# Mutating a minibinder against a DUF488 family protein

The binder covered a patch of a DUF488 family protein from Actinomycetota where greasy side chains lay among positive charges. Loops supplied a leucine, a proline, two tryptophans, two arginines and a histidine, and helices added a lysine and three more arginines. The starting design, an 80-residue minibinder, met this surface mainly with its second and third helices.

Target sequence: MTARVGYRRIYESATPQDGKRVLVDRLWPRGVSKEKAGLDAWLRDVAPSADLRRWYHHDPRRYDEFRRRYFAELEDSDHEAALERLRDLAARAKVTLLTATKDVDHSEAAALAEWLDGS

Starting binder: RRRRATRAERRRQMRAFLRRFRRAFPRELRRRGVSLSDELDVFYVFEDVFEELLAQEEFDGLTEDDLVELITELQDEFLQ

Folding the sequences together gives this model.
């Protein structure tokens, strides 16, 4: 029952506690080989729109508004298939969302983990 | 429902994608007046060109592994 969706930076070493490792960035992280990433999935279609990412530009003062806009985007059909796949993974195991974003607590991965807990 | 692209078809599509990106990306940098030293703006142009090309129907059959390969090669070529 404890749907454990965590989030970590992809540049941190993988651990067995990560469970299913899911990259949620729109573009593949620089400097990361597919082999070393150790991913179970890359769900690029779950990422916020380009306009939203650029408006946000990882400014923590904007994080609350970013969350609101991103949660609204997640209800659009454009994200539906990626969200279904993510929910299926989370129903079966611990999932760790991965991002290249340095301030991981103000990242799309953190927002997505929160959304999954509240939905 | 569309027939899945074969491996040979995907390799040809990837080569076409790379050729078009290599033409379009420098052109778009010039069009926007972006200096290569402006890393953030260069990255935004990279994103825009990549996504515009990927949206074309010709590339609908590319797999996630194909995308990783394309992105990695183009990042190594054009981004620092």
């Amino acid at each position: 029952m404890t749907a454990r969706v965590g989030y970590r930076r992809i540049y941190e070493s993988a651990t067995p506690q990560d469970g299913k490792r899911v990259l949620v960035d729109r573009l593949w992280p620089r400097g990361v080989s597919k082999e070393k990433a150790g991913l179970d999935a890359w769900l690029r279609d779950v990422a916020p729109s380009a306009d939203l990412r650029r408006w946000y530009h990882h400014d923590p003062r904007r994080y609350d508004e970013f969350r609101r806009r991103y949660f609204a985007e997640l209800e659009d059909s454009d994200h539906e298939a990626a969200l279904e796949r993510l929910r299926d993974l989370a129903a079966r195991a611990k999932v760790t969302l991965l991002t290249a974003t340095k301030d991981v607590d103000h990242s799309e991965a953190a927002a997505l983990a929160e959304w999954l807990d509240g939905s | 429902r569309r027939r899945r692209a074969t491996r040979a078809e995907r390799r040809r599509q990837m080569r076409a994608f790379l050729r078009r990106f290599r033409r379009a990306f420098p052109r778009e940098l010039r069009r926007r007046g972006v200096s290569l030293s402006d890393e953030l703006d260069v990255f935004y142009v990279f994103e825009d060109v990549f996504e515009e090309l990927l949206a074309q129907e010709e590339f609908d059959g590319l797999t996630e592994d194909d995308l990783v390969e394309l992105i990695t090669e183009l990042q190594d070529e054009f981004l620092q």

All structures and binding effects described here were inferred by computation, not observed in experiments. In each round, a script mutated the best design so far, called the incumbent, and the variant was compared with it.

## Round 1: E51G and Q75R

Binder Glu51, in helix 2, formed salt bridges with target Arg26 and Arg44. Gln75, in helix 3, hydrogen-bonded to the backbone of target Trp28 and rested against Arg30. Together, E51G and Q75R were predicted to improve binding, and the variant became the incumbent. Gly51 made no lasting contact, while Arg75 put a positive charge near target Arg30. These contacts did not explain the gain, and neither mutation could be credited alone.

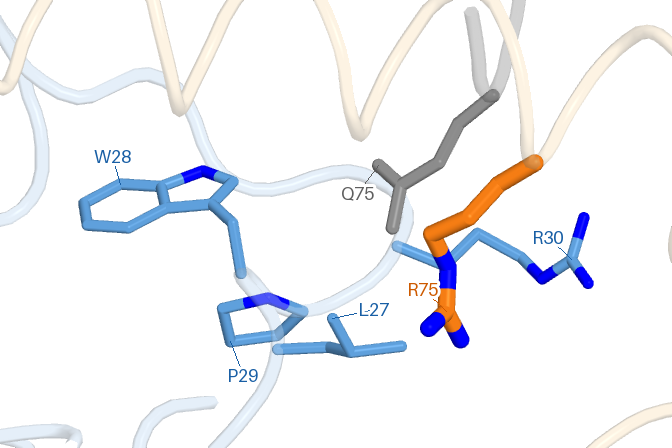
Q75R beside target Leu27, Trp28, Pro29 and Arg30, with the old side chain gray, the new one orange and target residues blue. These views use one predicted model apiece and draw its polar contacts as dashes; the text counts only contacts that most of the models share.

## Round 2: R75M

R75M removed the binder's positive charge next to target Arg30. The mutation was computed to be strongly unfavorable, and Arg75 stayed. The variant could not be placed reliably on the target. Methionine would have relieved any repulsion, but it cannot donate side-chain hydrogen bonds, so a polar tip probably mattered more here.

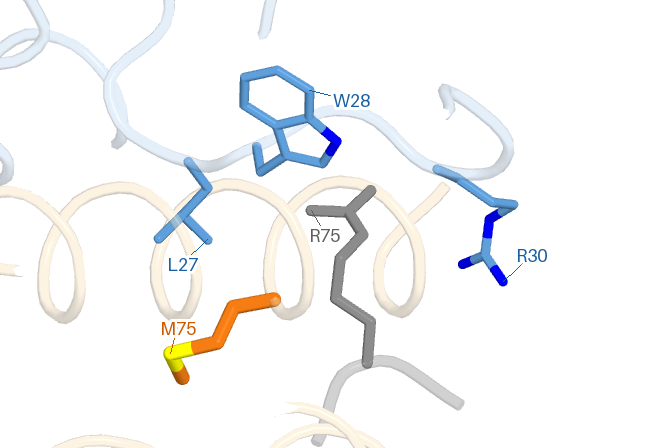
R75M, overlaid on the earlier pose, with target Leu27, Trp28 and Arg30.

## Round 3: E64D and L79F

In helix 3, binder Glu64 lay against target Lys34 and Trp42 and paired with the lysine's charge. Leu79, in the binder's tail, grazed target Arg30. The double mutant was inferior by the score and was dropped.

Asp64 kept only Trp42, and Phe79 settled against Arg30. Binder Leu67 gained packing on target Trp42 and Arg75 a hydrogen bond to the Trp28 backbone, while Gln80 lost its backbone hydrogen bond to Arg30. Aspartate may have been too short to reach Lys34.

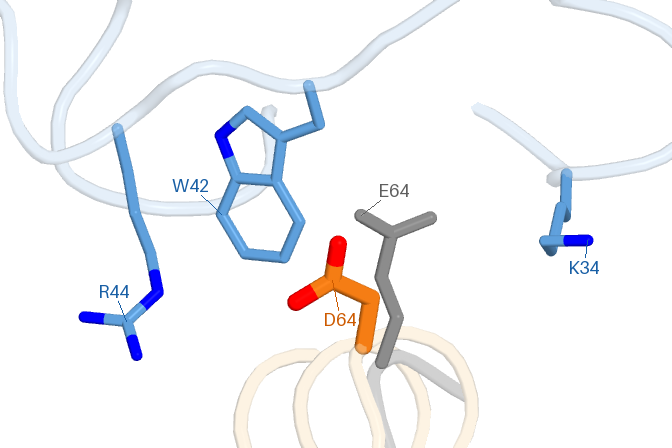
E64D with target Lys34, Trp42 and Arg44.

## Round 4: E47H, V68I and R75Q

Binder Glu47, in helix 2, touched target Leu27 and formed a salt bridge with Arg53. In helix 3, Val68 sat against target Trp28 and Trp42, and Arg75 lay near Arg30. Mutating all three was expected to reduce affinity sharply, so the incumbent stood. No dependable binding pose emerged. Losing the acid opposite Arg53 or crowding the tryptophans could each have contributed.

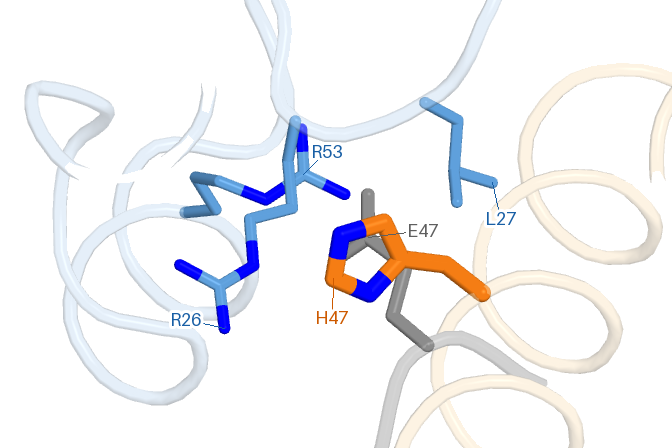
E47H with target Arg26, Leu27 and Arg53.

## Round 5: F50K and E64N

Binder Phe50, in helix 2, brushed target Leu27 and Arg44, while Glu64 contacted Trp42 and the charge of Lys34. F50K with E64N was predicted to be severely damaging and was discarded. The modelled complex was too uncertain to read. Both mutations made the binder more positive opposite a basic surface, a plausible cause, although their effects could not be separated.

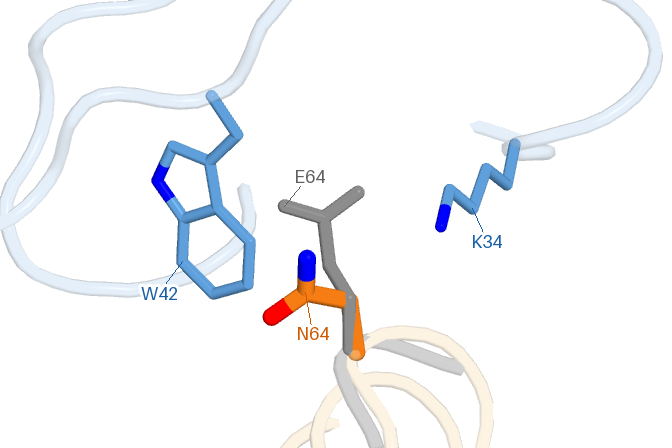
E64N, overlaid on the earlier pose, with target Lys34 and Trp42.

## Round 6: Q80L

The binder's last residue, Gln80, made a backbone hydrogen bond to target Arg30. Q80L was predicted to be advantageous and was carried forward. Leu80 only skimmed Arg30, so the visible contacts offered no reason for the improvement.

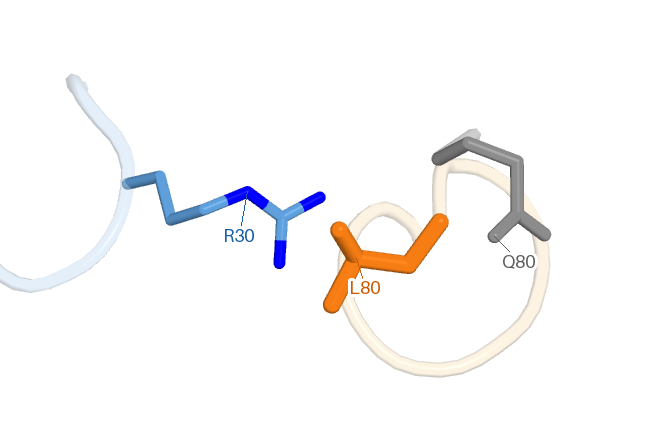
Q80L with target Arg30.

## Round 7: Y44F and L80A

Binder Tyr44, in helix 2, lay across target Arg53, Arg54 and His57, and Leu80 lightly touched Arg30. The pair proved far inferior by the score, leaving the incumbent in place. The variant had no trustworthy pose, so the loss could not be traced to either the missing hydroxyl or the smaller terminal side chain.

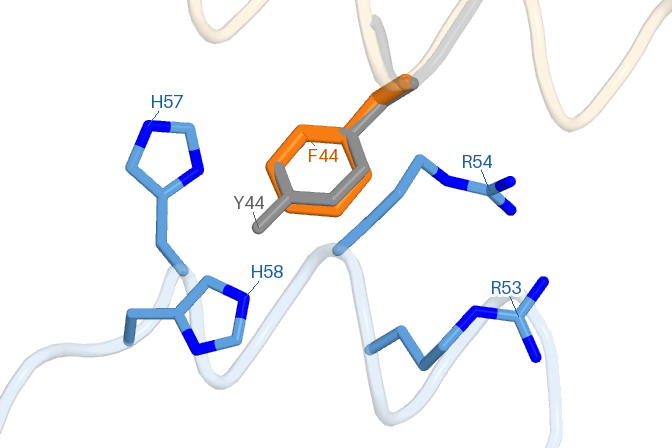
Y44F, overlaid on the earlier pose, with target Arg53, Arg54, His57 and His58.

## Round 8: Y44F and D60E

Y44F again removed the hydroxyl from the ring facing target Arg53, Arg54 and His57. D60E lengthened a binder loop residue that had no stable contact with the target. This combination was predicted to impair binding greatly and was rejected. Phe44 retained all three neighbors and Glu60 found none, which left the decline unexplained by contacts.

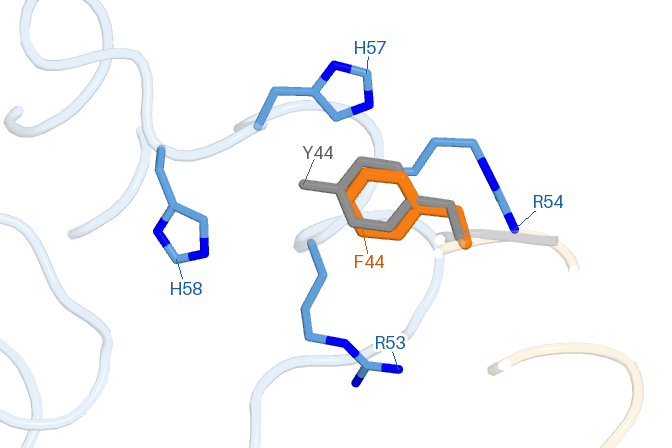
Y44F with target Arg53, Arg54, His57 and His58.

## Round 9: D65K

Binder Asp65, in helix 3, formed a salt bridge with target Lys34. Reversing its charge was computed to be unfavorable, and the aspartate was retained. Lys65 hardly reached Lys34. The likely cost was the exchange of an attractive pair for two positive charges.

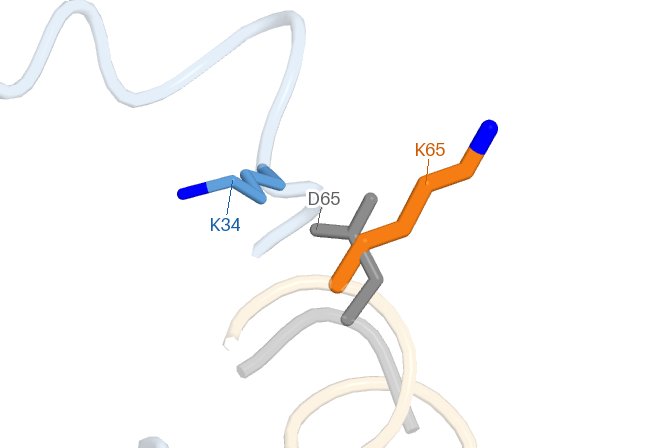
D65K with target Lys34.

## Round 10: G51E, T63I and L80Q

Neither binder Gly51 nor the loop residue Thr63 had a persistent target contact, and Leu80 just reached target Arg30. G51E and L80Q restored starting residues, while T63I was new. The three together were expected to enhance affinity, and this variant took over as incumbent.

Glu51 regained its salt bridges with target Arg26 and Arg44, and Gln80 its backbone hydrogen bond to Arg30. Binder Arg32 no longer lay near the like charge of target Arg54, and binder Ile71 lost contact with Trp42. The restored charge pairs were a plausible benefit, but no mutation was isolated. Ile63 stayed off the target, so any effect it had was presumably indirect.

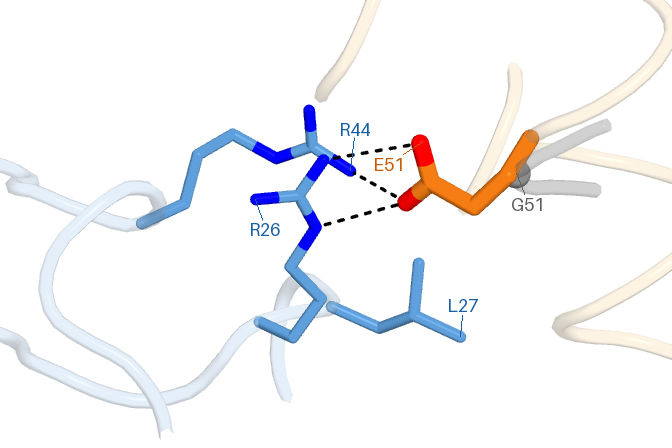
G51E with target Arg26, Leu27 and Arg44.

## Round 11: F46W and V68L

Binder Phe46, in helix 2, rested on target Leu27, and Val68 on Trp28 and Trp42. Enlarging both was predicted to impair binding, and neither change was kept.

Trp46 still met Leu27, but Leu68 traded Trp42 for Lys34. Binder Glu64 lost its salt bridge to target Lys34, which Asp65 now packed against. Binder Glu47 left Leu27 and gained a salt bridge to target Arg54, to which Tyr44 added a backbone hydrogen bond. The extra bulk seemed to shift the interface into a poorer fit.

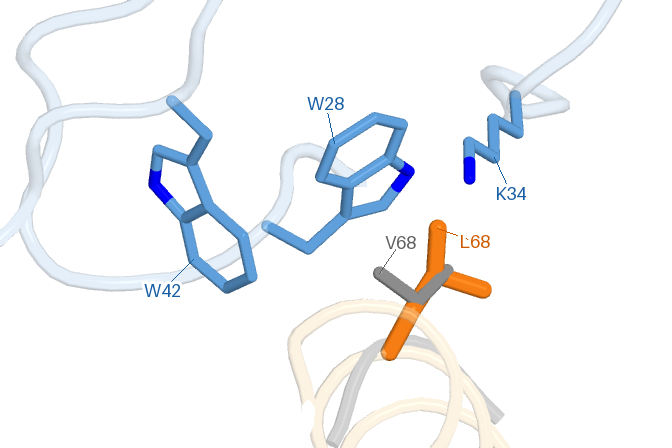
V68L with target Trp28, Lys34 and Trp42.

## Round 12: D76T

Binder Asp76, in helix 3, paired with the charge of target Arg30. D76T was predicted to be tolerated, with no clear gain, so the incumbent was unchanged. Thr76 made no regular contact. The salt bridge apparently contributed little, perhaps because water competes well for charges at the edge of an interface.

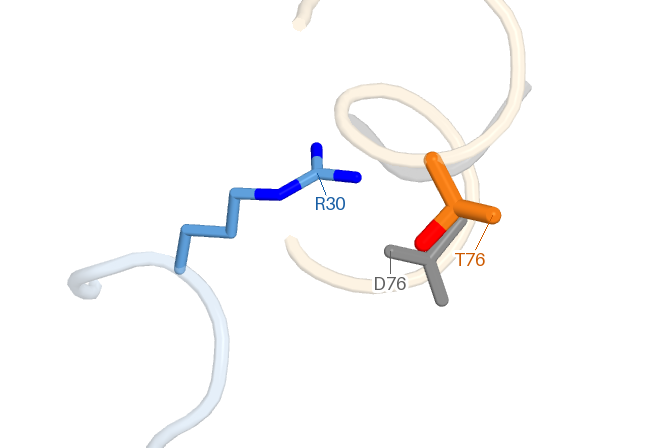
D76T with target Arg30.

## Round 13: L40D and I71V

Binder Leu40, in helix 2, leaned on target His57, and Ile71, in helix 3, on Leu27 and Trp28. By the score, the double mutant was about level with the incumbent, which remained. Asp40 still touched His57 and added a hydrogen bond to it, while Val71 kept both hydrophobic partners. Preserving these contacts may have been enough, though opposing effects could also have cancelled.

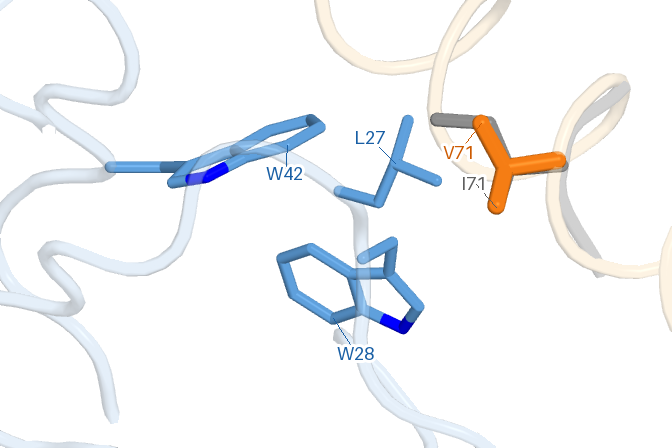
I71V with target Leu27, Trp28 and Trp42.

## Round 14: L67D

Binder Leu67, in helix 3, had only glancing contact with target Trp42 and Arg44. L67D was expected to reduce affinity substantially and was set aside. No credible pose was found, despite the nearby arginine that an acid might have paired with. The leucine may have supported the binder's own hydrophobic packing, where a charge would be costly.

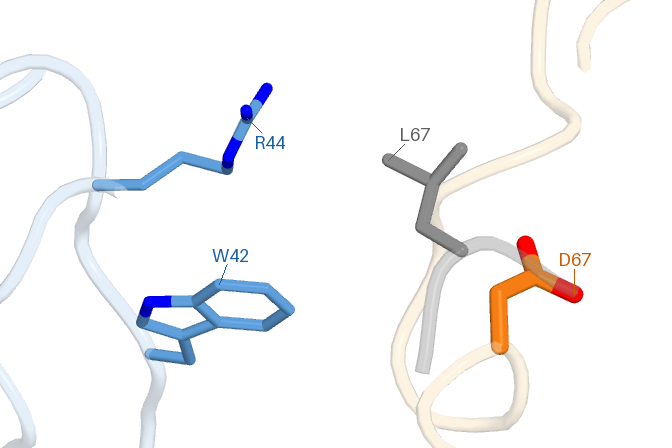
L67D with target Trp42 and Arg44.

## Round 15: L40I, Y44F and R75K

Binder Leu40 touched target His57, and Tyr44 packed against Arg54 and His57 while hydrogen-bonding to the histidine. In this incumbent, Arg75 hydrogen-bonded to the backbone of target Trp28 and lay along Pro29 and the like-charged Arg30. The triple mutant was computed to be roughly neutral and was not adopted.

Ile40 kept His57, and Phe44 covered Arg53, Arg54 and His57 without the hydrogen bond. Lys75 preserved the bond to Trp28 and packed on Leu27 and Arg30, suggesting that another long donor could serve. The Tyr44 hydroxyl was dispensable in this combination, so Y44F could not simply be blamed for rounds 7 and 8.

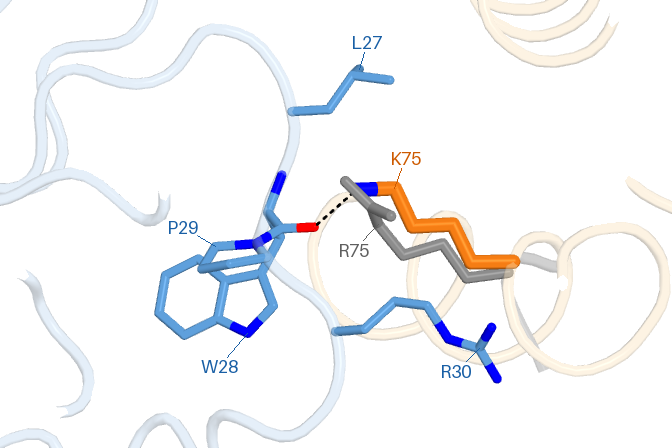
R75K with target Leu27, Trp28, Pro29 and Arg30.

## Round 16: L40M

L40M put a longer, more flexible side chain in place of the binder leucine against target His57. Predicted binding was essentially unchanged, and Leu40 stayed. Met40 held the same contact, while binder Arg32 came near the positive charge of target Arg54. With aspartate and isoleucine also accommodated in combinations, position 40 appeared permissive.

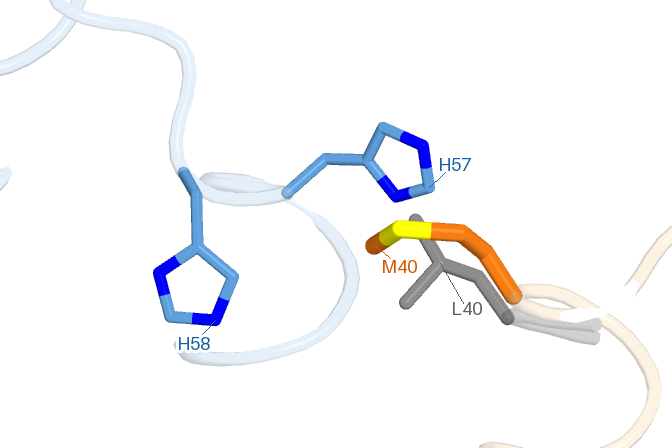
L40M with target His57 and His58.

## Round 17: Y44F and E47P

Binder Tyr44 contacted target Arg54 and His57, hydrogen-bonding to the latter, and Glu47 touched Leu27 and paired with Arg53. Replacing both was computed to be highly unfavorable, so the incumbent held.

Phe44 and Pro47 kept the packing but lost the hydrogen bond and salt bridge. Binder Phe43 came off target Leu27, and Leu67 gained packing on target Arg44. Proline was the likelier culprit, since it both removed the acid and could distort helix 2.

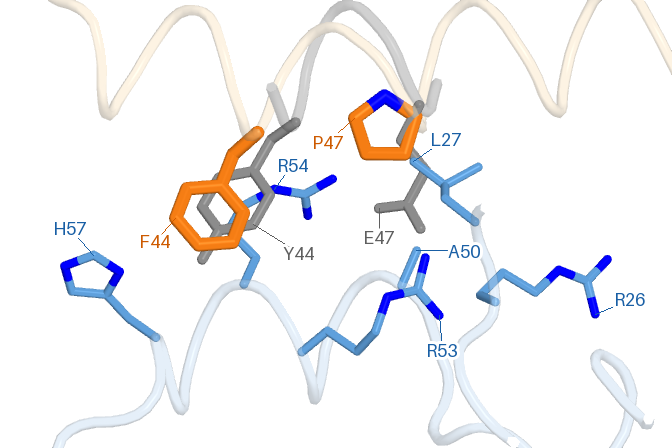
Y44F and E47P with target Arg26, Leu27, Ala50, Arg53, Arg54 and His57.

## Round 18: E51P

Binder Glu51 bridged the charges of target Arg26 and Arg44. A proline there was predicted to be very damaging and was not kept. Pro51 made only faint contact with Arg26. Binder Glu64 and Leu67 gained packing on target Lys34 and Trp42, respectively, and binder Arg32 approached target Arg54. Earlier incumbents had managed without these salt bridges when they carried glycine, so strain on helix 2 probably added to the loss.

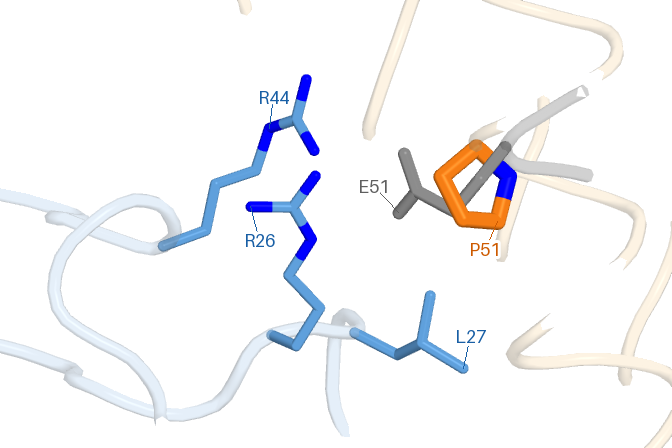
E51P with target Arg26, Leu27 and Arg44.

## Round 19: L79F

Binder Leu79 made a backbone hydrogen bond to target Arg30. On its own, L79F was predicted to be tolerated but no better, and the incumbent was retained. Phe79 made only marginal contact with Arg30. This pointed toward E64D as the liability in round 3, although the surrounding sequence had since changed.

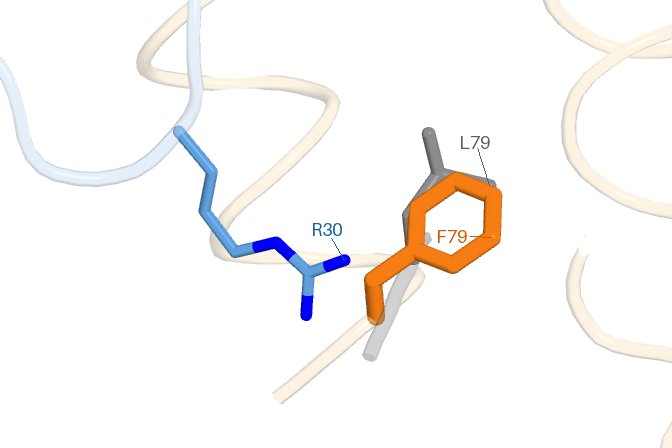
L79F with target Arg30.

## The best design

The round 10 variant was best overall. It was far superior to the starting design by the score, and its interface was predicted with confidence. Only T63I and Q75R distinguished it from the start, and neither had been introduced alone.

Final binder: RRRRATRAERRRQMRAFLRRFRRAFPRELRRRGVSLSDELDVFYVFEDVFEELLAQEEFDGLIEDDLVELITELRDEFLQ

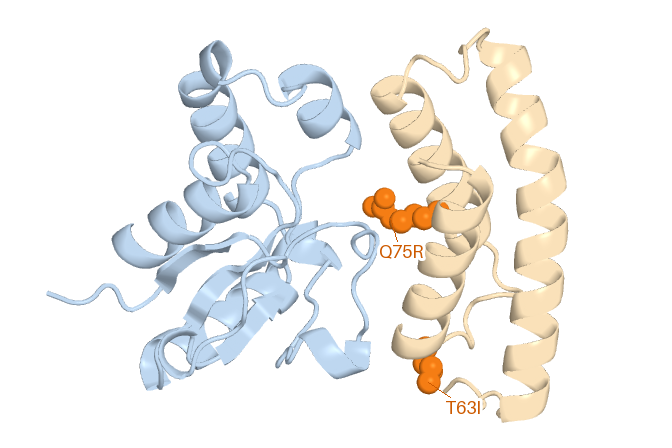
The final complex, with the target pale blue, the binder pale orange and side chains that differ from the start as orange spheres.

## What this target wanted

The predictions favored a hydrophobic center flanked by acids. Binder Phe43, Phe46, Phe50 and Ile71 gathered around target Leu27, while Val68 and Ile71 covered Trp28, with Val68 also reaching Trp42. Enlarging positions 46 and 68 together was disfavored.

Among the binder's acids, Glu47 paired with target Arg53, Asp48 with Arg54, Glu51 with Arg26 and Arg44, and Glu64 and Asp65 with Lys34. Asp65 had the most direct support, whereas the Asp76 pairing with Arg30 seemed optional.

Position 75 was best served by a long hydrogen-bond donor aimed at the target Trp28 backbone, either arginine or apparently lysine, even beside Arg30. An aromatic ring at position 44 covered target Arg54 and His57, with tyrosine the safer choice. Positions 40 and 79 allowed some variety, and neither the preference at position 80 nor the role of Ile63 was settled.

The predictions argued against proline in helix 2, a positive charge facing target Lys34, methionine at position 75 and aspartate at position 67, even though the leucine there scarcely met the target.